Notebook: nanobody mutations against a Pseudomonadota hemagglutinin

The target was a hemagglutinin from Pseudomonadota, possibly a single domain of it, and the binder was a nanobody. Residues are numbered sequentially along each chain, not by an antibody scheme.

Target sequence: MKNSVQKSSQQYQGQSVYKATDDVGEYIKKGDQFYLDGQHKDHLEVFDKRGNFRAVLNLDGSLNEAKTKAAEGRKFK
Starting nanobody, the first parent sequence: QVQLQESGGGLVQPGGSLRLSCAASGSISSFAVIGWYRQPPGKQREWVATIFVGDDTNYADSVKGRFAISRDNAKNTVYLQMNDLKPEDTAVYYCNAFGRRRNSWGQGTQVTVSS

Modelled complex:
């Protein structure tokens, strides 16, 4: 079975940026990038390949609805 | 579908150590995030430790410095080394793997820390 995620050399706020090479769960799409939140380190922040915000996920892959709504419109540079 | 099976729980005295194992029925390298959670008696399940596919790790503050997560891809197994155990570490410990299309949970293993 092929890996669906690879660690990139890019870091954000001290956390490695991972890139999805296939869909990962319900909310991470092929081409997306994500990283562990640098402040509390208890959730994932997900952006598409162009840097548009997609979702905040808990570490088990479930949607964090409150943080997702709060992060609407963010851009990953 | 990958199935997860925890083992290694038991009764231990305060200050003791245990090593938990989470054996997967398939490749663990296909998961983005693998973690340990615990459910203390009468409380909600709480996060304990996480290991990413790139081997980055993170820990809850209450266990940092005492617990260590690791993995052996050849054996498709993730470990939780628990040192300096305290009564508040008493819980059912679950492993969880997040990747591909599904979120997988094990059935849990009981850890009891008591005099």
């Amino acid at each position: 079975m092929k890996n669906s995620v690879q660690k990139s050399s890019q870091q954000y706020q001290g956390q490695s940026v991972y890139k999805a090479t296939d869909d990962v769960g319900e909310y991470i799409k092929k081409g997306d990038q994500f990283y562990l939140d640098g402040q509390h380190k208890d959730h994932l922040e997900v952006f598409d390949k162009r840097g548009n915000f997609r979702a905040v996920l808990n570490l088990d892959g479930s949607l964090n609805e409150a943080k997702t709504k709060a992060a609407e419109g963010r851009k990953f540079k | 579908q990958v199935q997860l099976q925890e083992s290694g729980g038991g009764l231990v005295q305060p200050g003791g150590s245990l090593r938990l194992s989470c054996a997967a029925s398939g490749s663990i390298s296909s998961f983005a995030v693998i973690g340990w959670y615990r459910q203390p008696p009468g409380k909600q399940r709480e996060w304990v430790a996480t290991i990413f596919v790139g081997d980055d790790t993170n820990y809850a503050d209450s266990v940092k410095g005492r617990f260590a997560i690791s993995r052996d891809n050849a054996k498709n197994t993730v470990y939780l080394q628990m040192n300096d155990l305290k009564p508040e570490d008493t819980a059912v410990y679950y492993c969880n793997a997040f990747g591909r299309r599904r979120n997988s949970w094990g059935q849990g293993t009981q850890v009891t820390v008591s005099s």

Nothing here was measured: the structures are models, and every effect on binding was predicted by scoring those modelled interfaces.

1. Round 1 tested R100H in CDR3 of the starting nanobody. R100 formed a salt bridge with the target's D22, and its backbone paired with that of the target's G25. Predicted affinity stayed about the same, so R100 was kept. In the model, H100 gave up both contacts and its side chain hydrogen-bonded to the backbone of the target's D23 instead. Histidine is mostly uncharged at neutral pH, so it is a weak substitute for arginine beside an acid; the new hydrogen bond may have made up for the loss.

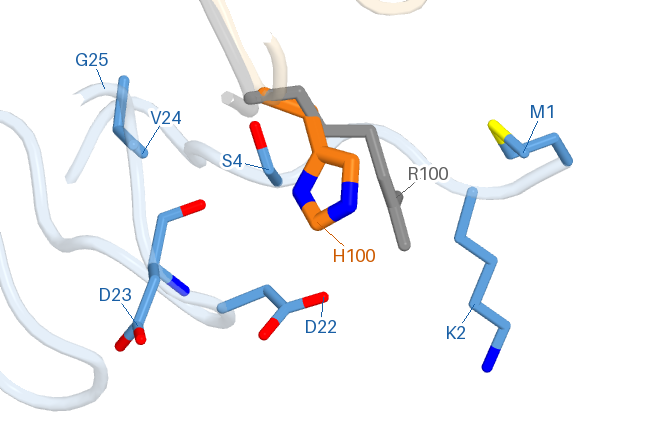
Close-up of R100H, with the old side chain in gray, the new one in orange and target residues M1, K2, S4, D22, D23, V24 and G25 in blue. In every panel, a dashed line is a polar contact in that particular model; the text follows the consensus of the predictions, so the two can differ.

2. Round 2 tested N58S in CDR2. The N58 side chain lay against the target's L36 and K41 and hydrogen-bonded to the backbone of K41. The change brought a predicted gain, and S58 was carried forward into a new parent sequence. S58 kept the hydrogen bond to K41 but lost the contact with L36. Elsewhere, the binder's W47 now reached the target's D42, and T50 reached L59. Serine is smaller than asparagine but still polar, which probably explains how the hydrogen bond survived the trim.

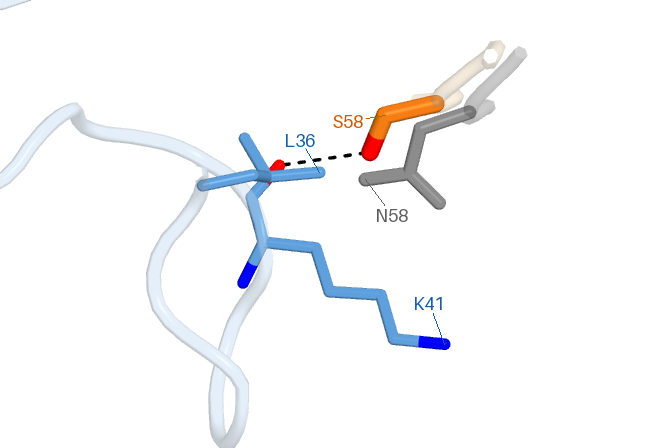
Close-up of N58S beside target residues L36 and K41.

3. Round 3 combined S29L in CDR1 with F52L in CDR2. S29 had only a marginal contact with the target's N3, while F52 sat against Y18, L36 and L44. The pair was a better predicted binder than the parent sequence, and both mutations were carried forward. L29 now rested on the target's M1. L52 held on to Y18 and L36 but no longer met L44. Nearby, the backbone of G54 gained a hydrogen bond to Y18, D56 also came to lie against Y18, and S58 against K41. A nonpolar leucine plausibly suits M1 better than serine does, but the two mutations were not separated, so neither can claim the gain.

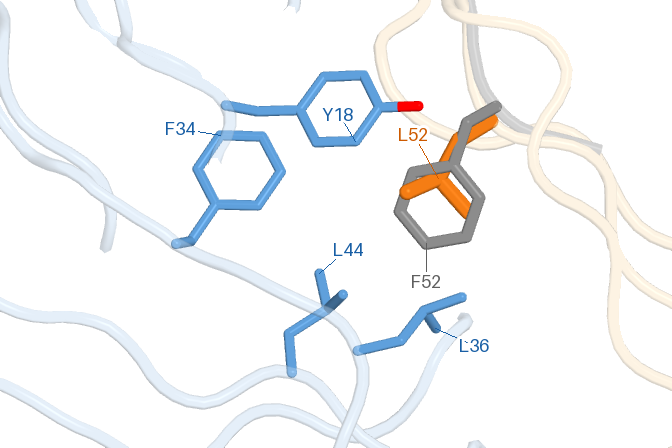
Close-up of F52L with target residues Y18, F34, L36 and L44.

4. Round 4 combined V53I in CDR2 with R102M in CDR3. V53 lay against the target's V5 and Y18; R102 only grazed E26. Predicted affinity was essentially unchanged, and the parent sequence stood. I53 kept the same two neighbors, and M102 had no lasting contact with the target. Isoleucine is only slightly larger than valine and equally nonpolar, which fits the flat result at that position.

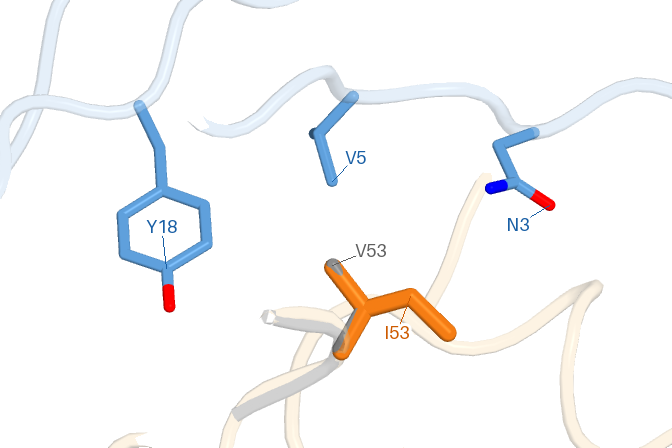
Close-up of V53I near target residues N3, V5 and Y18.

5. Round 5 combined D55F in CDR2 with G99K in CDR3. D55 made slight contact with the target's Y18, and the backbone of G99 paired with that of G25. Predicted affinity fell sharply, and neither mutation was kept. Yet the contacts at both positions looked the same afterwards: F55 still touched Y18 only lightly, and K99 still made its backbone hydrogen bond to G25. The modelled contacts therefore do not explain the loss, and the two mutations cannot be told apart.

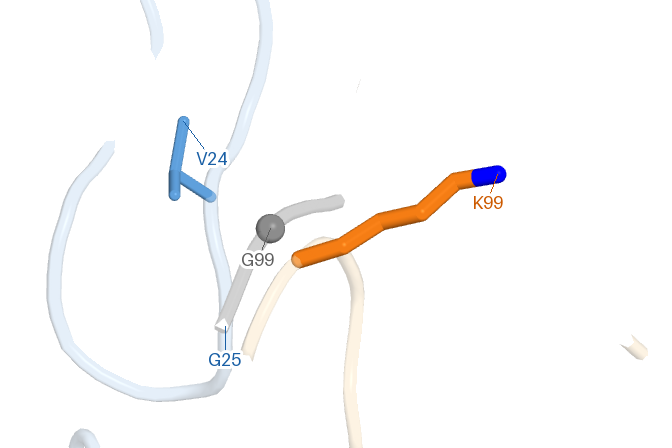
Close-up of G99K with target residues V24 and G25.

6. Round 6 tested R102M on its own. In the parent sequence R102 made only a passing contact with the target's E26. The prediction again came out level, and R102 stayed. M102 made no steady contact with the target, and the backbone hydrogen bond from G54 to Y18 disappeared from the model. Methionine cannot pair with an acid as arginine can, but the contact with E26 was slight to begin with, so there was probably little to lose.

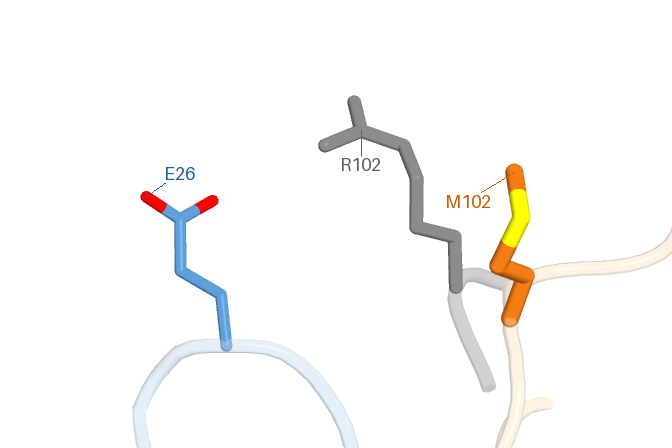
Close-up of R102M beside target residue E26.

7. Round 7 combined S30E in CDR1 with G99Y in CDR3. The backbone of S30 hydrogen-bonded to the target's S4, and the backbone of G99 to that of G25. The double mutant was a poorer predicted binder, so the parent sequence was retained. E30 made only light contact with K2 and S4, and Y99 did little more with V24 and G25. Both backbone hydrogen bonds were gone, which may account for the drop, though the share of each mutation is unknown.

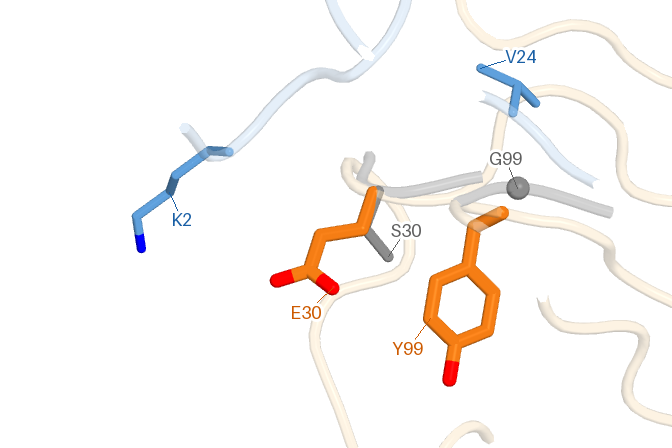
Close-up of S30E and G99Y with target residues K2 and V24.

8. Round 8 combined L29H in CDR1 with D56G in CDR2. L29 rested on the target's M1. D56 formed a salt bridge with K7, hydrogen-bonded to Y18 and lay against it. The result was a large predicted loss, and both original residues stayed. H29 had only faint contact with N3 and S4, and G56 little more than that with Y18; the framework residue W105 also lost its contact with D60. Glycine has no side chain and so no charge to offer K7, a likely part of the loss, although L29H came with it.

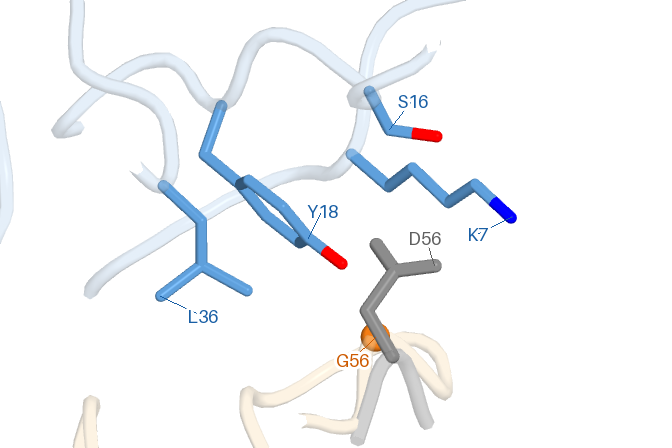
Close-up of D56G with target residues K7, S16, Y18 and L36.

9. Round 9 combined V53I and T57V in CDR2 with F98S in CDR3. V53 lay against the target's V5 and Y18, T57 was at the edge of K41, and F98 covered V24, D60 and G61. Predicted affinity dropped by a wide margin, and the parent sequence was unchanged. I53 kept its neighbors and added N3, while V57 remained at the edge of K41. S98 lost the packing and made a side-chain hydrogen bond to the backbone of D60. A small polar serine cannot cover V24 as phenylalanine did, so position 98 is the likeliest source, though it was not tested alone.

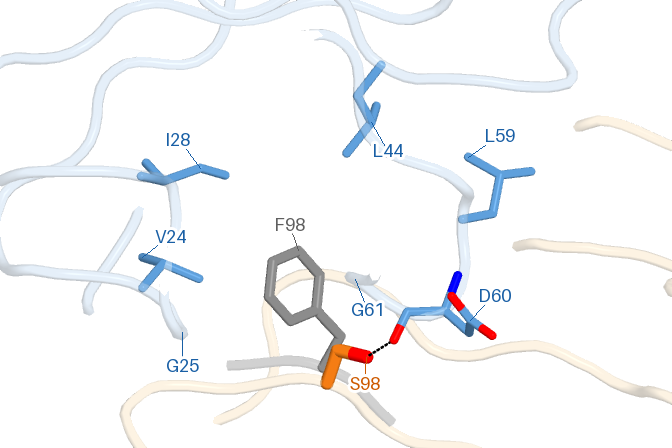
Close-up of F98S with target residues V24, G25, I28, L44, L59, D60 and G61.

10. Round 10 tested V53I by itself, with V53 again set against the target's V5 and Y18. The predicted change was negligible, and V53 remained. I53 met the same two residues. The model did lose L29's contact with M1 and the backbone hydrogen bond from G54 to Y18, without a matching fall in the prediction. Two similar nonpolar side chains appear to serve equally well here.

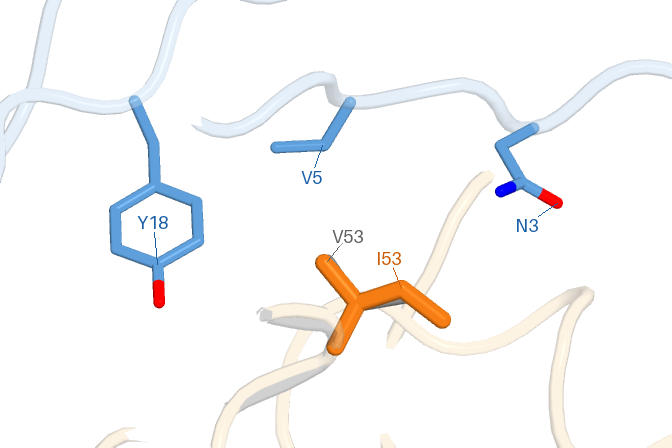
Close-up of V53I alone, with target residues N3, V5 and Y18.

11. Round 11 combined S27G and S30Y in CDR1 with S58A in CDR2. S27 lay against the target's M1, the backbone of S30 hydrogen-bonded to S4, and the side chain of S58 both hydrogen-bonded to the backbone of K41 and lay against that residue. This gave a predicted loss, and all three serines were kept. G27 had no steady contact, Y30 only brushed S4, and A58 still met K41 but without the hydrogen bond. Alanine has no hydroxyl group with which to make it. That probably contributed, but the three mutations were not separated.

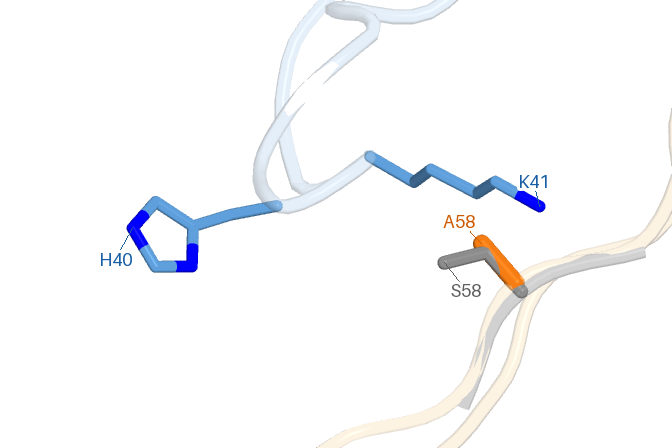
Close-up of S58A with target residues H40 and K41.

12. Round 12 combined S27D and L29R in CDR1 with T50F in CDR2. S27 and L29 both lay against the target's M1, and T50 against L59. Predicted affinity fell heavily, and the parent sequence stayed in place. D27 still met M1 and F50 still met L59, but R29 left M1 for a slight contact with N3. Elsewhere, Y37 lost its hydrogen bond to the backbone of D60, G54 its backbone hydrogen bond to Y18, and D56 its packing against Y18; N103 gained a contact with D60. A charged arginine is a poor match for nonpolar M1, which may be one cause among several.

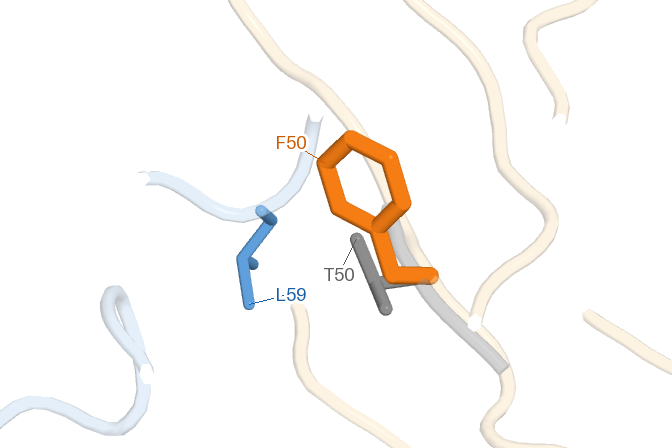
Close-up of T50F beside target residue L59.

13. Round 13 combined T57P in CDR2 with N96S and F98W in CDR3. T57 was at the margin of the target's K41, N96 lay against D60, and F98 covered V24, D60 and G61. The triple mutant was a poorer predicted binder, and none of its mutations was kept. P57 stayed at the margin of K41, S96 lost D60, and W105 lost it too. W98, by contrast, spread over V24, I28, L44, D60 and G61 and hydrogen-bonded to the backbone of L59. More contact at position 98 thus came with a worse prediction, and the model does not show which mutation was to blame.

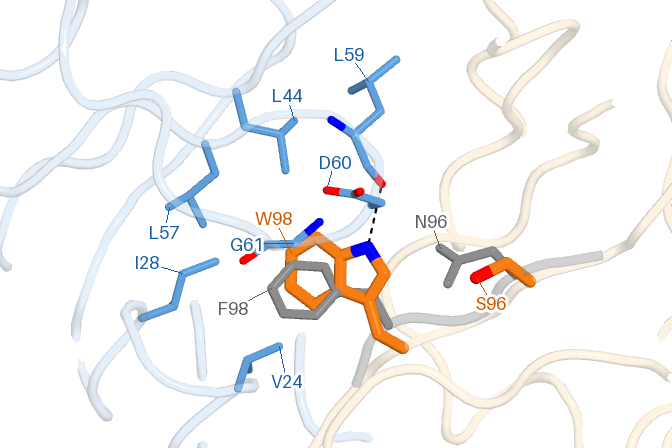
Close-up of F98W and N96S with target residues V24, I28, L44, L57, L59, D60 and G61.

14. Round 14 combined F31L in CDR1 with F98I and R102M in CDR3. F31 had no steady contact with the target, F98 covered V24, D60 and G61, and R102 only skimmed E26. The trio showed a predicted gain, and all three mutations were carried forward. L31 still had no steady contact, I98 kept V24 and D60 but not G61, and M102 had a faint contact with G25. The neighboring R101 now formed a salt bridge with D22 and a backbone pairing with D23. Those opposite charges may underlie the gain. R102M had made no difference alone, but the shares of F31L and F98I remain unresolved.

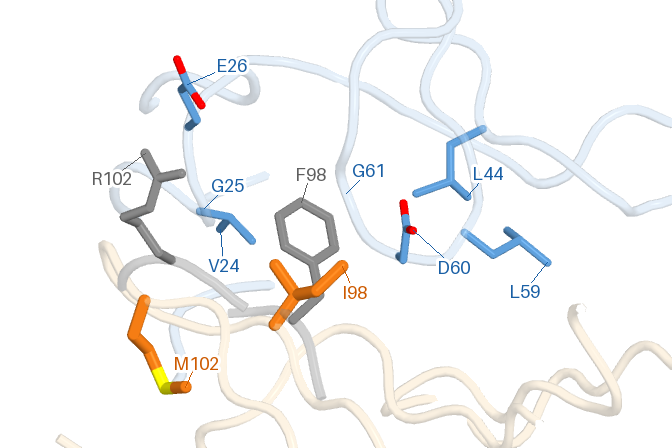
Close-up of F98I and R102M with target residues V24, G25, E26, L44, L59, D60 and G61.

15. Round 15 combined A32P in CDR1 with L52P in CDR2. A32 lay against the target's V5, and L52 against Y18 and L36. Predicted affinity collapsed, and both original residues stayed. Neither proline could be placed reliably in the model, so their contacts cannot be described. Proline's ring restricts the backbone, which may have disturbed these loops.

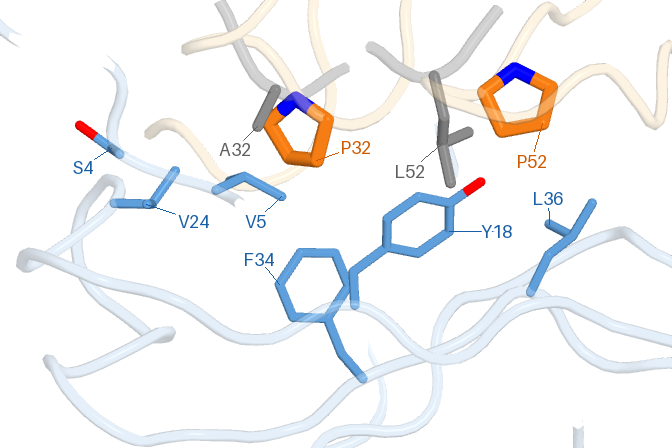
Close-up of A32P and L52P with target residues S4, V5, Y18, V24, F34 and L36.

16. Round 16 tested R101A in CDR3 on its own. R101 held the salt bridge with the target's D22 and the backbone pairing with D23. The mutation produced a predicted loss, and R101 was kept. A101 had only a slight contact with G25. Alanine carries no charge to pair with D22, the likeliest reason for the fall.

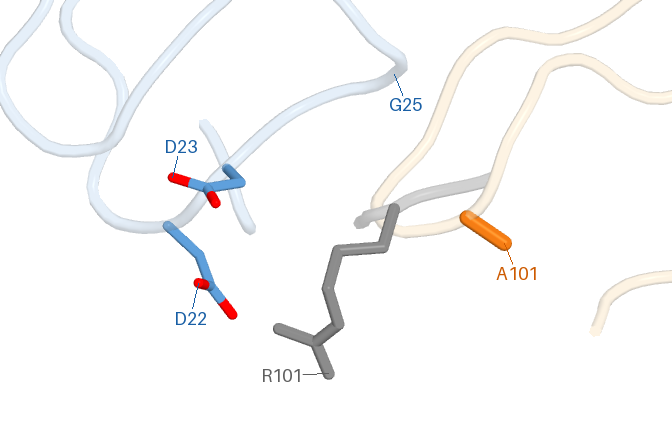
Close-up of R101A with target residues D22, D23 and G25.

The best design overall was the parent sequence set in round 14, carrying S29L, F31L, F52L, N58S, F98I and R102M. It was a far better predicted binder than the starting nanobody.

Final nanobody: QVQLQESGGGLVQPGGSLRLSCAASGSILSLAVIGWYRQPPGKQREWVATILVGDDTSYADSVKGRFAISRDNAKNTVYLQMNDLKPEDTAVYYCNAIGRRMNSWGQGTQVTVSS

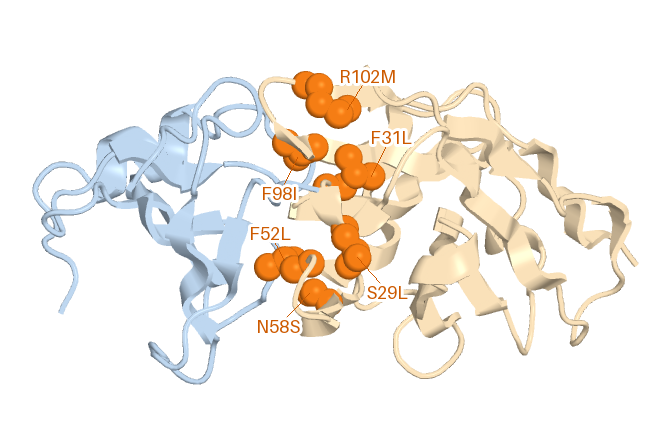
The whole final complex, with the target in pale blue, the binder in pale orange and the side chains that differ from the start shown as orange spheres.

Taken together, the predictions favor a binder that matches three parts of this target. Against V5, Y18 and L36, they favor nonpolar side chains at positions 52 and 53; valine and isoleucine were interchangeable at 53. Beside these, an acid at 56 faces K7, and a small polar residue at 58 reaches the backbone of K41. Serine beat asparagine there when tested alone, while alanine appeared only in a losing group. Against D22, the predictions favor arginine at 101, whose loss alone was costly. R100 also pairs with D22 in the final model, but histidine there cost nothing in the starting nanobody. Around V24 and D60, position 98 seems to want a nonpolar side chain of moderate size: isoleucine came with a gain, serine and tryptophan with losses, always alongside other mutations. N96, N103, Y37 and W105 also gather around D60 and are reasonable to keep.

More tentatively, leucine at 29 suits M1, since histidine and arginine there both belonged to losing groups. Glycine at 99 also looks worth keeping, as lysine and tyrosine fared no better in theirs. The predictions advise against proline at 32 and 52 together, and caution against removing the acid at 56. Position 102 appears free to vary between arginine and methionine.